Editing an antibody Fv against a bacterial XRE family regulator

An asparagine sat at the heart of this site, in a short loop between two helices, with a lysine and an aspartate right after it. On one side lay a greasy valine and phenylalanine, and around the rim were more lysines and glutamates. The target was a bacterial XRE family transcriptional regulator, possibly just one domain of it, and the binder was an antibody Fv. Every structure and outcome here came from computation, and no affinity was measured.

Target sequence: MATFGEFLRSERDKKGLNQSDFGQEVGVIMTDLSKIENGRKKFPYSNFQKLAVFLNKDIEKLKNLYVADILVEEAHKYNCSDSVFSVAESQSKYLRNKNVKQGELEL

Starting Fv: VH: EVQLVESGGGLVQPGGSLRLSCAASGYTFSSYGINWVRQAPGKGLEWMGWIVTYSGFTIYADSVKGRFTFSLDTSKSTAYLQMNSLRAEDTAVYYCARLSNKEGLAYWGQGTLVTVSS VL: DIQMTQSPSSLSASVGDRVTITCKASQNIYNDLAWYQQKPGKAPKALIYSASNLVSGVPYRFSGSGSGTDFTLTISSLQPEDFATYYCQQDDSDPWTFGQGTKVEIK

The predicted pose of the binder on its target:
């Protein structure tokens, strides 16, 4: 599985573009793109719509890959086992169901 | 509501030219690229390429590279397909299509028929 | 280019039957696989995205499975409105490619 930076590098390579030309299309200067591809800087979320259009990818698919890097960094920072992601999935489902039922009662 | 409407199809002789339009409405045009897909009568779907609507960057399938050109008029929220040196095998219904946020090519026009015949 | 091969090319089935359509990619496309339904004279309609996720508004009798190179679309109990042609499509790499289609006809 690739990190978000590795994914961007792969997509850039598939299009035959150098970092300067790719960065120009997605609104990131070459030196920042180099850091982003190597995991030293986060891709600017404000440019995500341009990225999705330029890569011809569903924006939600890109968001999930981007946020996965962030989640893994947090889990590793606290030395969590990978089971933390199963707990997170269960909590997410619980909160979505709780909010829906609460909204229905308020109607 | 998101709508894509193709127009400009018709009968054209081999070697001729034709320009198709894809008029988009119901969303911010620059936020989603336009994919072109064609379907020959009784045949399957063929992706022809796409255009980045905020910059005009293009990717073409090999089958149309050099003969077909994608372009935009952003003031009209419209994408164009210029077809030159048309051949009989270019006879097809031509669609424009746009990605949704997560569900693939969810928005398609109804298509416009191009017939290349003597 | 990534070749997408569907099986079968056509099939005849009765209302209530379980229908299975397979799609094979010539190389690994991970889960970058969509399924579309097309009725005569109409544009394709998205059914499944990312191999296994149901598009909003599509009936639950449709399901997708698989990853890598081998993918399956299943209709658990065929309905009269399901007689159509079905296409798989990869969106992993340019050029995007479709399978040749599977026509599902009434028996």
């Amino acid at each position: 599985m690739a990190t978000f930076g590795e994914f961007l590098r792969s997509e850039r390579d598939k299009k035959g573009l150098n970092q300067s030309d790719f960065g120009q299309e997605v609104g990131v200067i070459m030196t920042d793109l180099s850091k982003i591809e190597n995991g030293r800087k986060k891709f600017p979320y404000s440019n995500f719509q341009k990225l999705a259009v330029f890569l011809n990818k569903d924006i939600e698919k890109l968001k999930n890959l981007y946020v996965a890097d962030i989640l893994v960094e947090e889990a590793h920072k606290y030395n969590c086992s990978d089971s933390v992601f199963s707990v997170a999935e269960s909590q997410s489902k619980y909160l979505r169901n709780k909010n829906v039922k609460q909204g229905e009662l308020e109607l | 509501e998101v709508q894509l409407v193709e127009s400009g199809g018709g009968l054209v002789q081999p070697g001729g030219s034709l320009r198709l339009s894809c008029a988009a409405s119901g969303y911010t045009f620059s936020s989603y690229g336009i994919n072109w897909v064609r379907q020959a009568p009784g045949k399957g779907l063929e992706w022809m390429g796409w255009i980045v609507t905020y910059s005009g960057f293009t990717i073409y399938a090999d089958s149309v590279k050099g003969r077909f050109t994608f372009s935009l008029d952003t003031s009209k929220s419209t994408a164009y397909l210029q077809m030159n040196s048309l051949r009989a095998e270019d006879t097809a219904v031509y669609y424009c299509a746009r990605l949704s946020n997560k569900e693939g090519l969810a928005y398609w026009g109804q298509g416009t028929l191009v017939t290349v015949s003597s | 280019d990534i070749q997408m091969t569907q099986s079968p090319s056509s099939l005849s089935a009765s209302v209530g039957d379980r229908v299975t359509i397979t799609c094979k990619a010539s190389q690994n496309i991970y889960n970058d696989l969509a399924w579309y339904q097309q009725k005569p004279g109409k544009a394709p309609k998205a059914l499944i995205y990312s191999a296994s996720n149901l598009v909003s508004g599509v009936p639950y009798r449709f399901s997708g499975s698989g990853s890598g190179t081998d993918f399956t679309l299943t209709i658990s109990s065929l309905q009269p409105e399901d007689f159509a042609t079905y296409y798989c499509q990869q969106d992993d790499s340019d050029p995007w490619t479709f399978g040749q289609g599977t026509k599902v006809e009434i028996k």

Numbering runs sequentially along each chain. Binder residues are marked heavy or light. In the starting model, both chains met the target's N56, K57 and D58 loop. Heavy CDR-H2 covered target V53 and F54, and acidic light chain residues faced target K14, K15 and K61. Each design was made from the current lead, initially the starting Fv, and compared with it.

Design 1. Heavy G33D and heavy E103K went in together. The glycine had grazed target V53, and the glutamate had grazed target D58. This binder was predicted to bind far less avidly than the current lead, and it was dropped. No reliable pose emerged. An aspartate may have been too large and too charged for a glycine's place beside a hydrophobic patch, but the two edits were never separated.

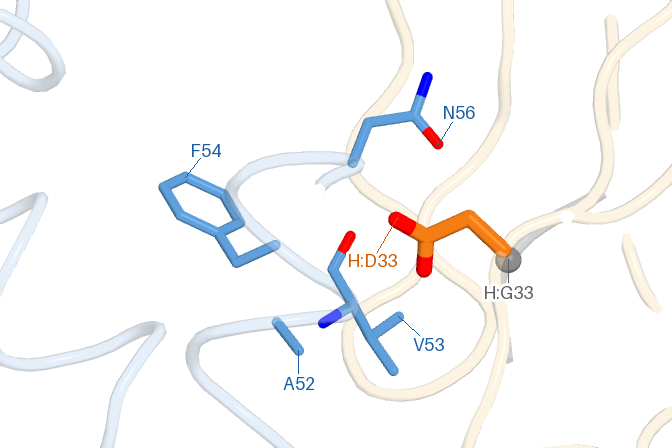
Heavy G33D laid onto the earlier design's pose near target V53, F54 and N56, with the old side chain gray, the new one orange and target residues blue. The close-ups each come from a single predicted structure, whose polar contacts are dashed; the text counts only contacts that most of the models share.

Design 2. Heavy E103D shortened the acid that lay at the edge of target D58. The computed verdict was neutral, so the lead stayed. The aspartate made equally little contact, and heavy L99 lost its packing against target D58. Keeping the same charge at a peripheral position probably changed little that mattered.

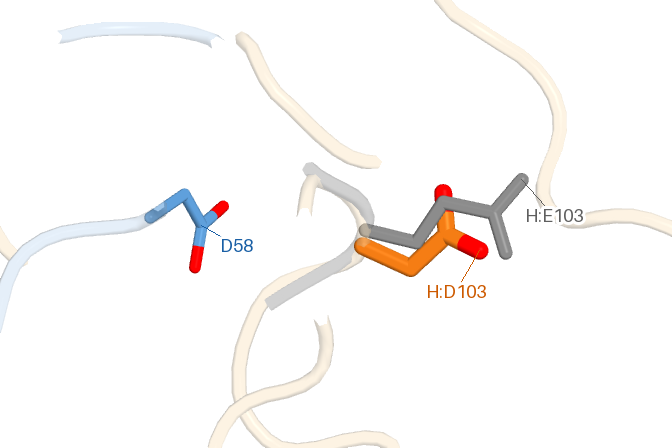
Heavy E103D beside target D58.

Design 3. Light D92E lengthened a CDR-L3 residue that had made backbone hydrogen bonds to target K14 and K57. In the prediction it appeared to have no real effect on binding, and it was not kept. The glutamate retained the bond to target K57 and formed a salt bridge with K14, which light S93 now also touched. Exposed salt bridges often gain little over solvation by water, which may be why this one did not register.

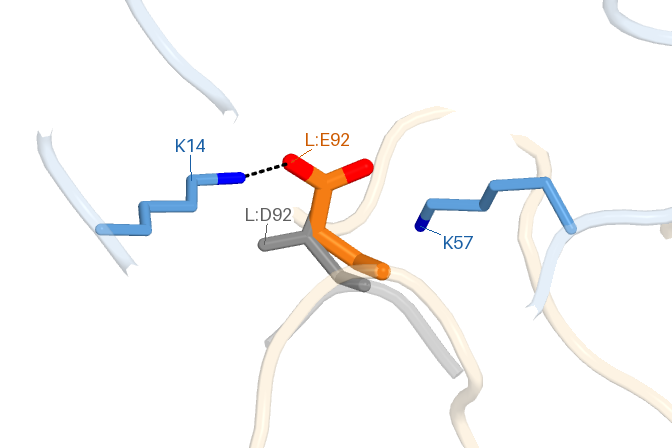
Light D92E with target K14 and K57.

Design 4. Light I29T changed a CDR-L1 residue with no consistent target contact. Afterward the binder was expected to hold on about as tightly as the current lead, which remained in place. The threonine stayed clear of the target too. Heavy W50 lost its contacts with target V53 and L55 at no evident cost, suggesting that they contributed little.

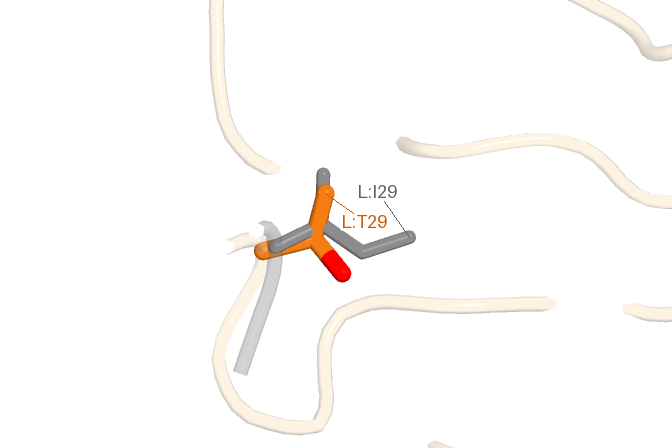
Light I29T, with no target residue close enough to draw.

Design 5. Light N31Q extended an amide that had only brushed target K61. The binder was predicted to bind as avidly as the current lead, and the edit was set aside. The glutamine found no lasting contact, so this position probably lay outside the working interface.

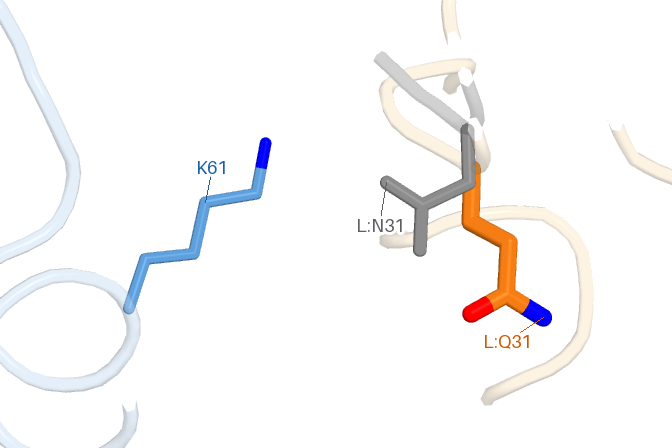
Light N31Q near target K61.

Design 6. This combined heavy S31T, T53Y and K102H. Heavy S31 had rested against target Q49 with a backbone hydrogen bond, heavy T53 had skimmed target V53, and heavy K102 had lain against target E60. The computed verdict was a large loss, and all three were discarded. The model could not place the binder with confidence. A bulky tyrosine might have distorted CDR-H2, or histidine might have suited the acidic surface less than lysine, but no single edit could be blamed.

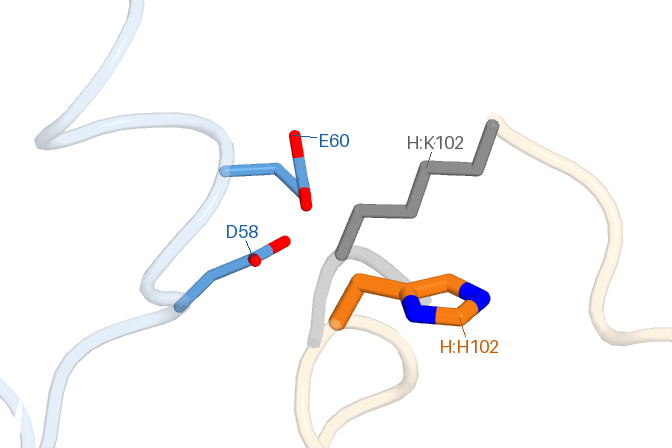
Heavy K102H near target D58 and E60.

Design 7. Heavy S31D and W50T were joined by light D92E. The serine had contacted target Q49, the tryptophan had spanned target V53 through N56, and the aspartate had made backbone hydrogen bonds to target K14 and K57. The set appeared to improve predicted binding, and it became the current lead. Heavy D31 kept the serine's contacts, while heavy T50 touched only target N56. Light E92 kept both backbone bonds and added a salt bridge to target K14, though it also came close to the like charge of E11. Since light D92E alone had been neutral, the gain probably involved one or both heavy edits. The contacts did not explain it, but the large ring was evidently dispensable.

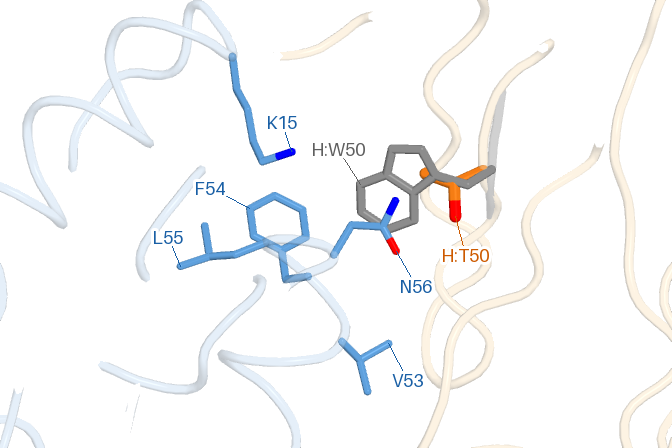
Heavy W50T with target K15 and V53 through N56.

Design 8. Heavy Y32G was combined with light D32E and E92M. The tyrosine had lightly touched target Q49 and V53, while the two acids had formed salt bridges with target K61 and K14, respectively. With these edits the binder was expected to hold on far more loosely than the current lead, and they were abandoned. No dependable pose was found. Methionine could not form a salt bridge, the longer acid may have fitted poorly, and glycine may have loosened CDR-H1. Any of these could have contributed.

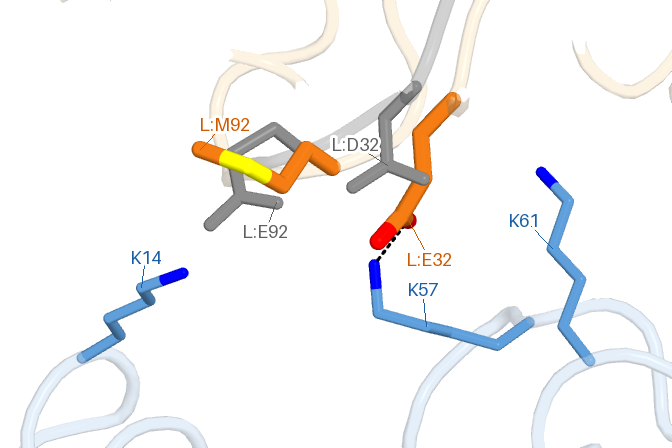
Light E92M and light D32E with target K14, K57 and K61.

Design 9. Heavy K102Y and light W96H replaced residues that had sat against target E60 and N56, respectively. This binder was predicted to bind less avidly than the current lead, so it went no further. Both replacements kept those partners, and light S93 picked up target K14. The cost may have come from removing a positive charge beside an acid, or from covering the asparagine with a smaller ring.

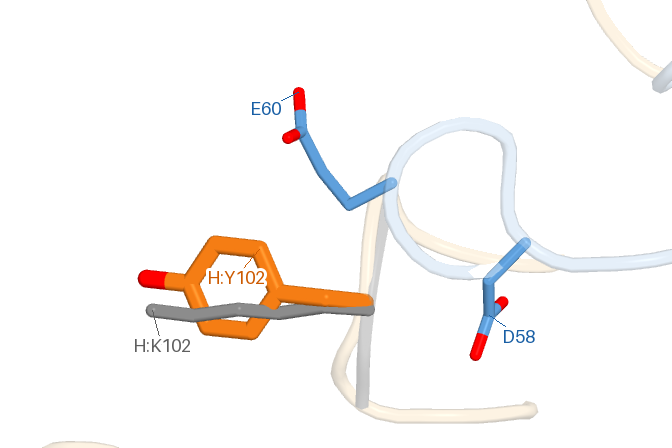
Heavy K102Y near target D58 and E60.

Design 10. Heavy L99I altered the CDR-H3 leucine that had lain across target N56, K57 and D58. The computed verdict was a large loss, and the leucine stayed. Isoleucine reached only target K57, and new contacts from heavy F57 to target L17 and from light S93 to target K14 did not compensate. The two side chains are the same size and similarly hydrophobic, so the likely problem was shape: branching nearer the backbone spoiled the fit against the loop.

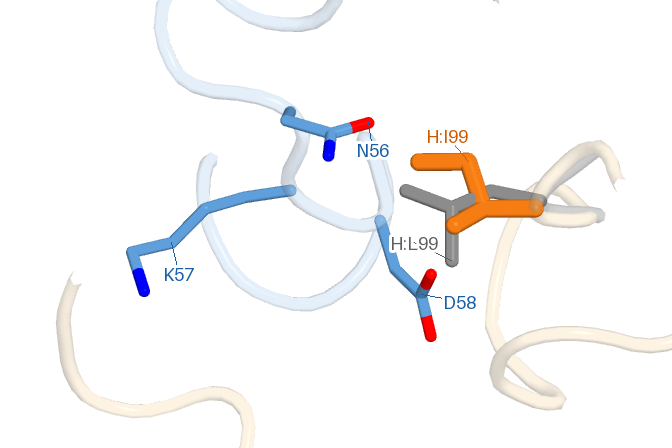
Heavy L99I with target N56, K57 and D58.

Design 11. Heavy N101G removed the side chain of a residue that had leaned on target I59 and hydrogen bonded, backbone to backbone, with I59 and E60. The edit appeared to improve modelled binding, and this became the current lead. Those bonds survived, and heavy G101 and K102 each gained a backbone hydrogen bond to target D58. An unfavorable approach between light D91 and target D58 also disappeared. Glycine's conformational freedom probably let CDR-H3 settle around the aspartate, which outweighed the lost packing.

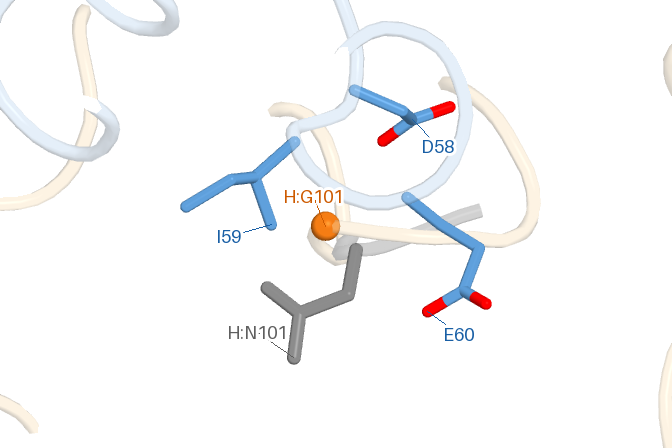
Heavy N101G with target D58, I59 and E60.

Design 12. Heavy Y54F and I59E came with light Y30E. Heavy Y54 had nestled among target E25, K50 and V53, hydrogen bonding to the backbones of the first two. Heavy I59 had just reached target K15, and light Y30 had just reached target M1. The binder was expected to hold on about as tightly as the current lead, so nothing was carried forward. Phenylalanine kept the packing without the hydrogen bonds, and light E30 remained peripheral. Heavy E59 formed a salt bridge with target K15 as light D94 lost its own, so the lysine had apparently only changed partners.

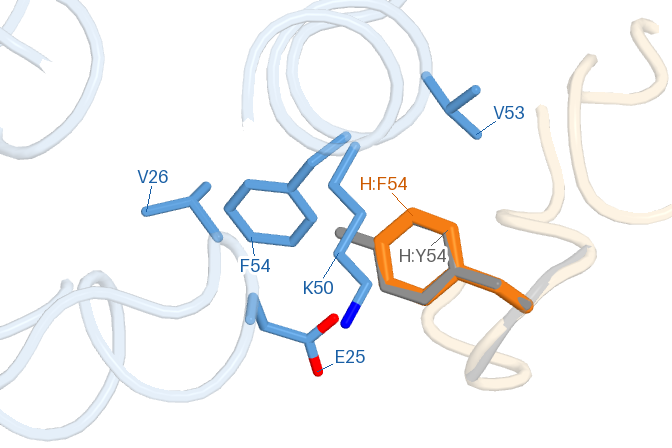
Heavy Y54F with target E25, V26, K50, V53 and F54.

Design 13. Heavy S100K put a long, positive side chain where serine had made only glancing contact with target D58. The binder was predicted to bind far less avidly than the current lead, and the serine stayed. No trustworthy pose resulted. Although lysine near an aspartate looks attractive, it may have been too big here, or it may have disturbed the CDR-H3 backbone that bonded to the target.

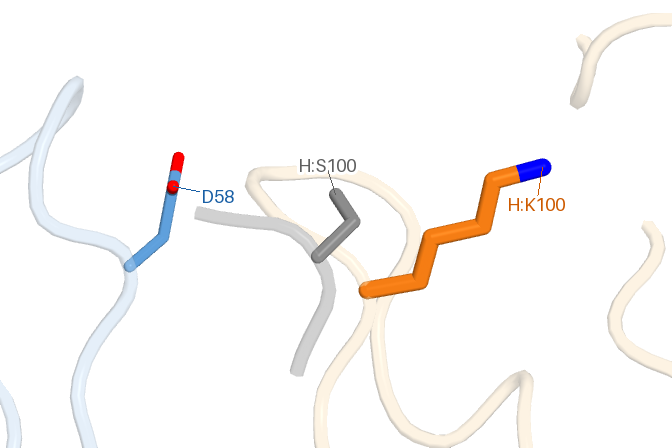
Heavy S100K near target D58.

Design 14. Heavy D31N and Y32H changed neighbors in CDR-H1. The aspartate had contacted target Q49, including a backbone hydrogen bond, and the tyrosine had brushed target Q49 and V53. The computed verdict was neutral, leaving the lead unchanged. The new residues reproduced those contacts, suggesting that neither the negative charge nor the tyrosine hydroxyl was essential.

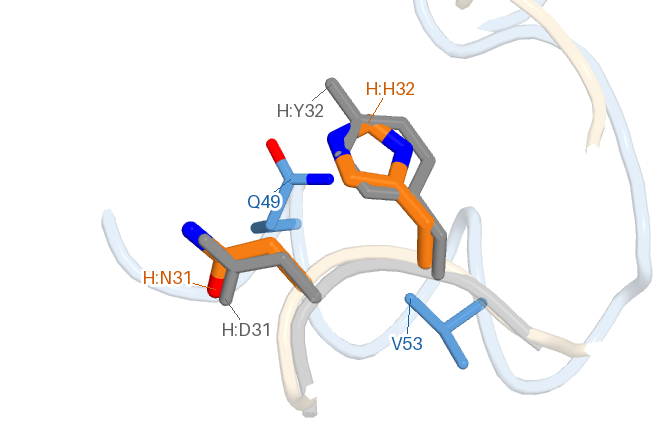
Heavy D31N and heavy Y32H with target Q49 and V53.

Design 15. Heavy L99E and K102N went in with light D94W. The leucine had covered the target's central loop, the lysine had engaged target D58 and E60, and the aspartate had paired with target K15. Together they appeared to impair predicted binding severely, and none was kept. The pose became too uncertain to read. Glutamate in place of a snug leucine near target D58 was a plausible culprit, but the other edits also removed charges that complemented the target.

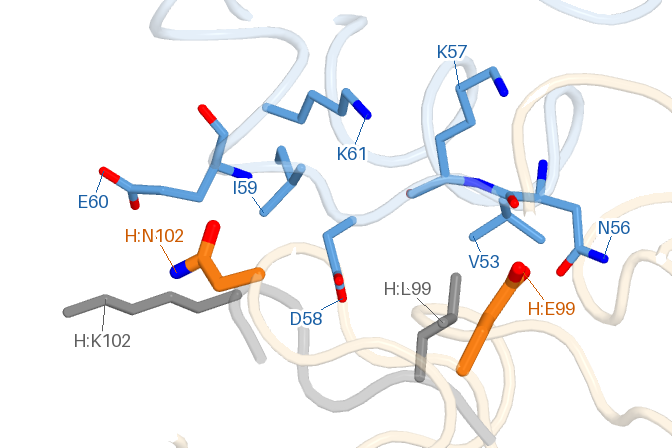
Heavy L99E and heavy K102N laid onto the earlier design's pose, with target V53 and N56 through K61.

Design 16. Light D91S and P95L both changed CDR-L3. The aspartate had made a backbone hydrogen bond to target K57, and the proline had no persistent target contact. Afterward the binder was expected to hold on more tightly than the current lead, and it took over. Serine kept the bond and leucine remained off the target. Light E92 lost its bond to target K57, and light D94 drew near the like charge of target E11. These contacts did not account for the gain. Shedding an acid or reshaping the loop might have helped, but neither edit was tested alone.

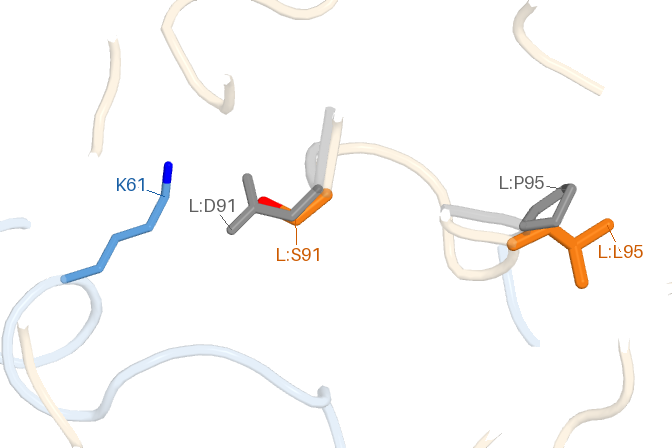
Light D91S and light P95L, with target K61.

Design 16 was the best overall, with a confidently modelled interface and far better predicted binding than the start. It carried heavy S31D, W50T and N101G, plus light D91S, D92E and P95L.

Final Fv: VH: EVQLVESGGGLVQPGGSLRLSCAASGYTFSDYGINWVRQAPGKGLEWMGTIVTYSGFTIYADSVKGRFTFSLDTSKSTAYLQMNSLRAEDTAVYYCARLSGKEGLAYWGQGTLVTVSS VL: DIQMTQSPSSLSASVGDRVTITCKASQNIYNDLAWYQQKPGKAPKALIYSASNLVSGVPYRFSGSGSGTDFTLTISSLQPEDFATYYCQQSESDLWTFGQGTKVEIK

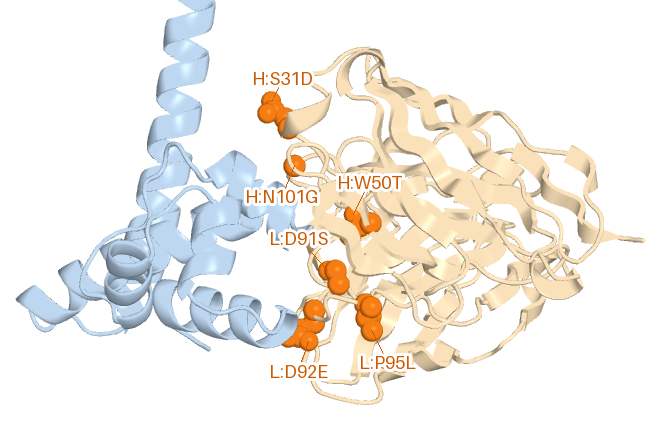
The whole final complex, with the target pale blue, the binder pale orange and side chains that differ from the start as orange spheres.

The predictions favored a binder fitted closely around target N56, K57 and D58. The clearest preferences were in CDR-H3: leucine at heavy 99, the small serine at heavy 100, and glycine at heavy 101, where backbone hydrogen bonds reached target D58, I59 and E60. Heavy N35 hydrogen bonded to target N56, with heavy T50 and light W96 alongside. Hydrophobic and aromatic side chains at heavy 52, 54 and 57 covered target V53 and F54, while acids at light 32, 92 and 94 met the rim lysines.

The models argued against isoleucine at heavy 99, lysine at heavy 100, and counting on new salt bridges for a gain. They also favored keeping heavy G33, heavy K102 and light W96, though those were only changed alongside other edits. Heavy 31 and light 29 and 31 appeared tolerant of the substitutions that left predicted binding unchanged, namely small polar or amide side chains.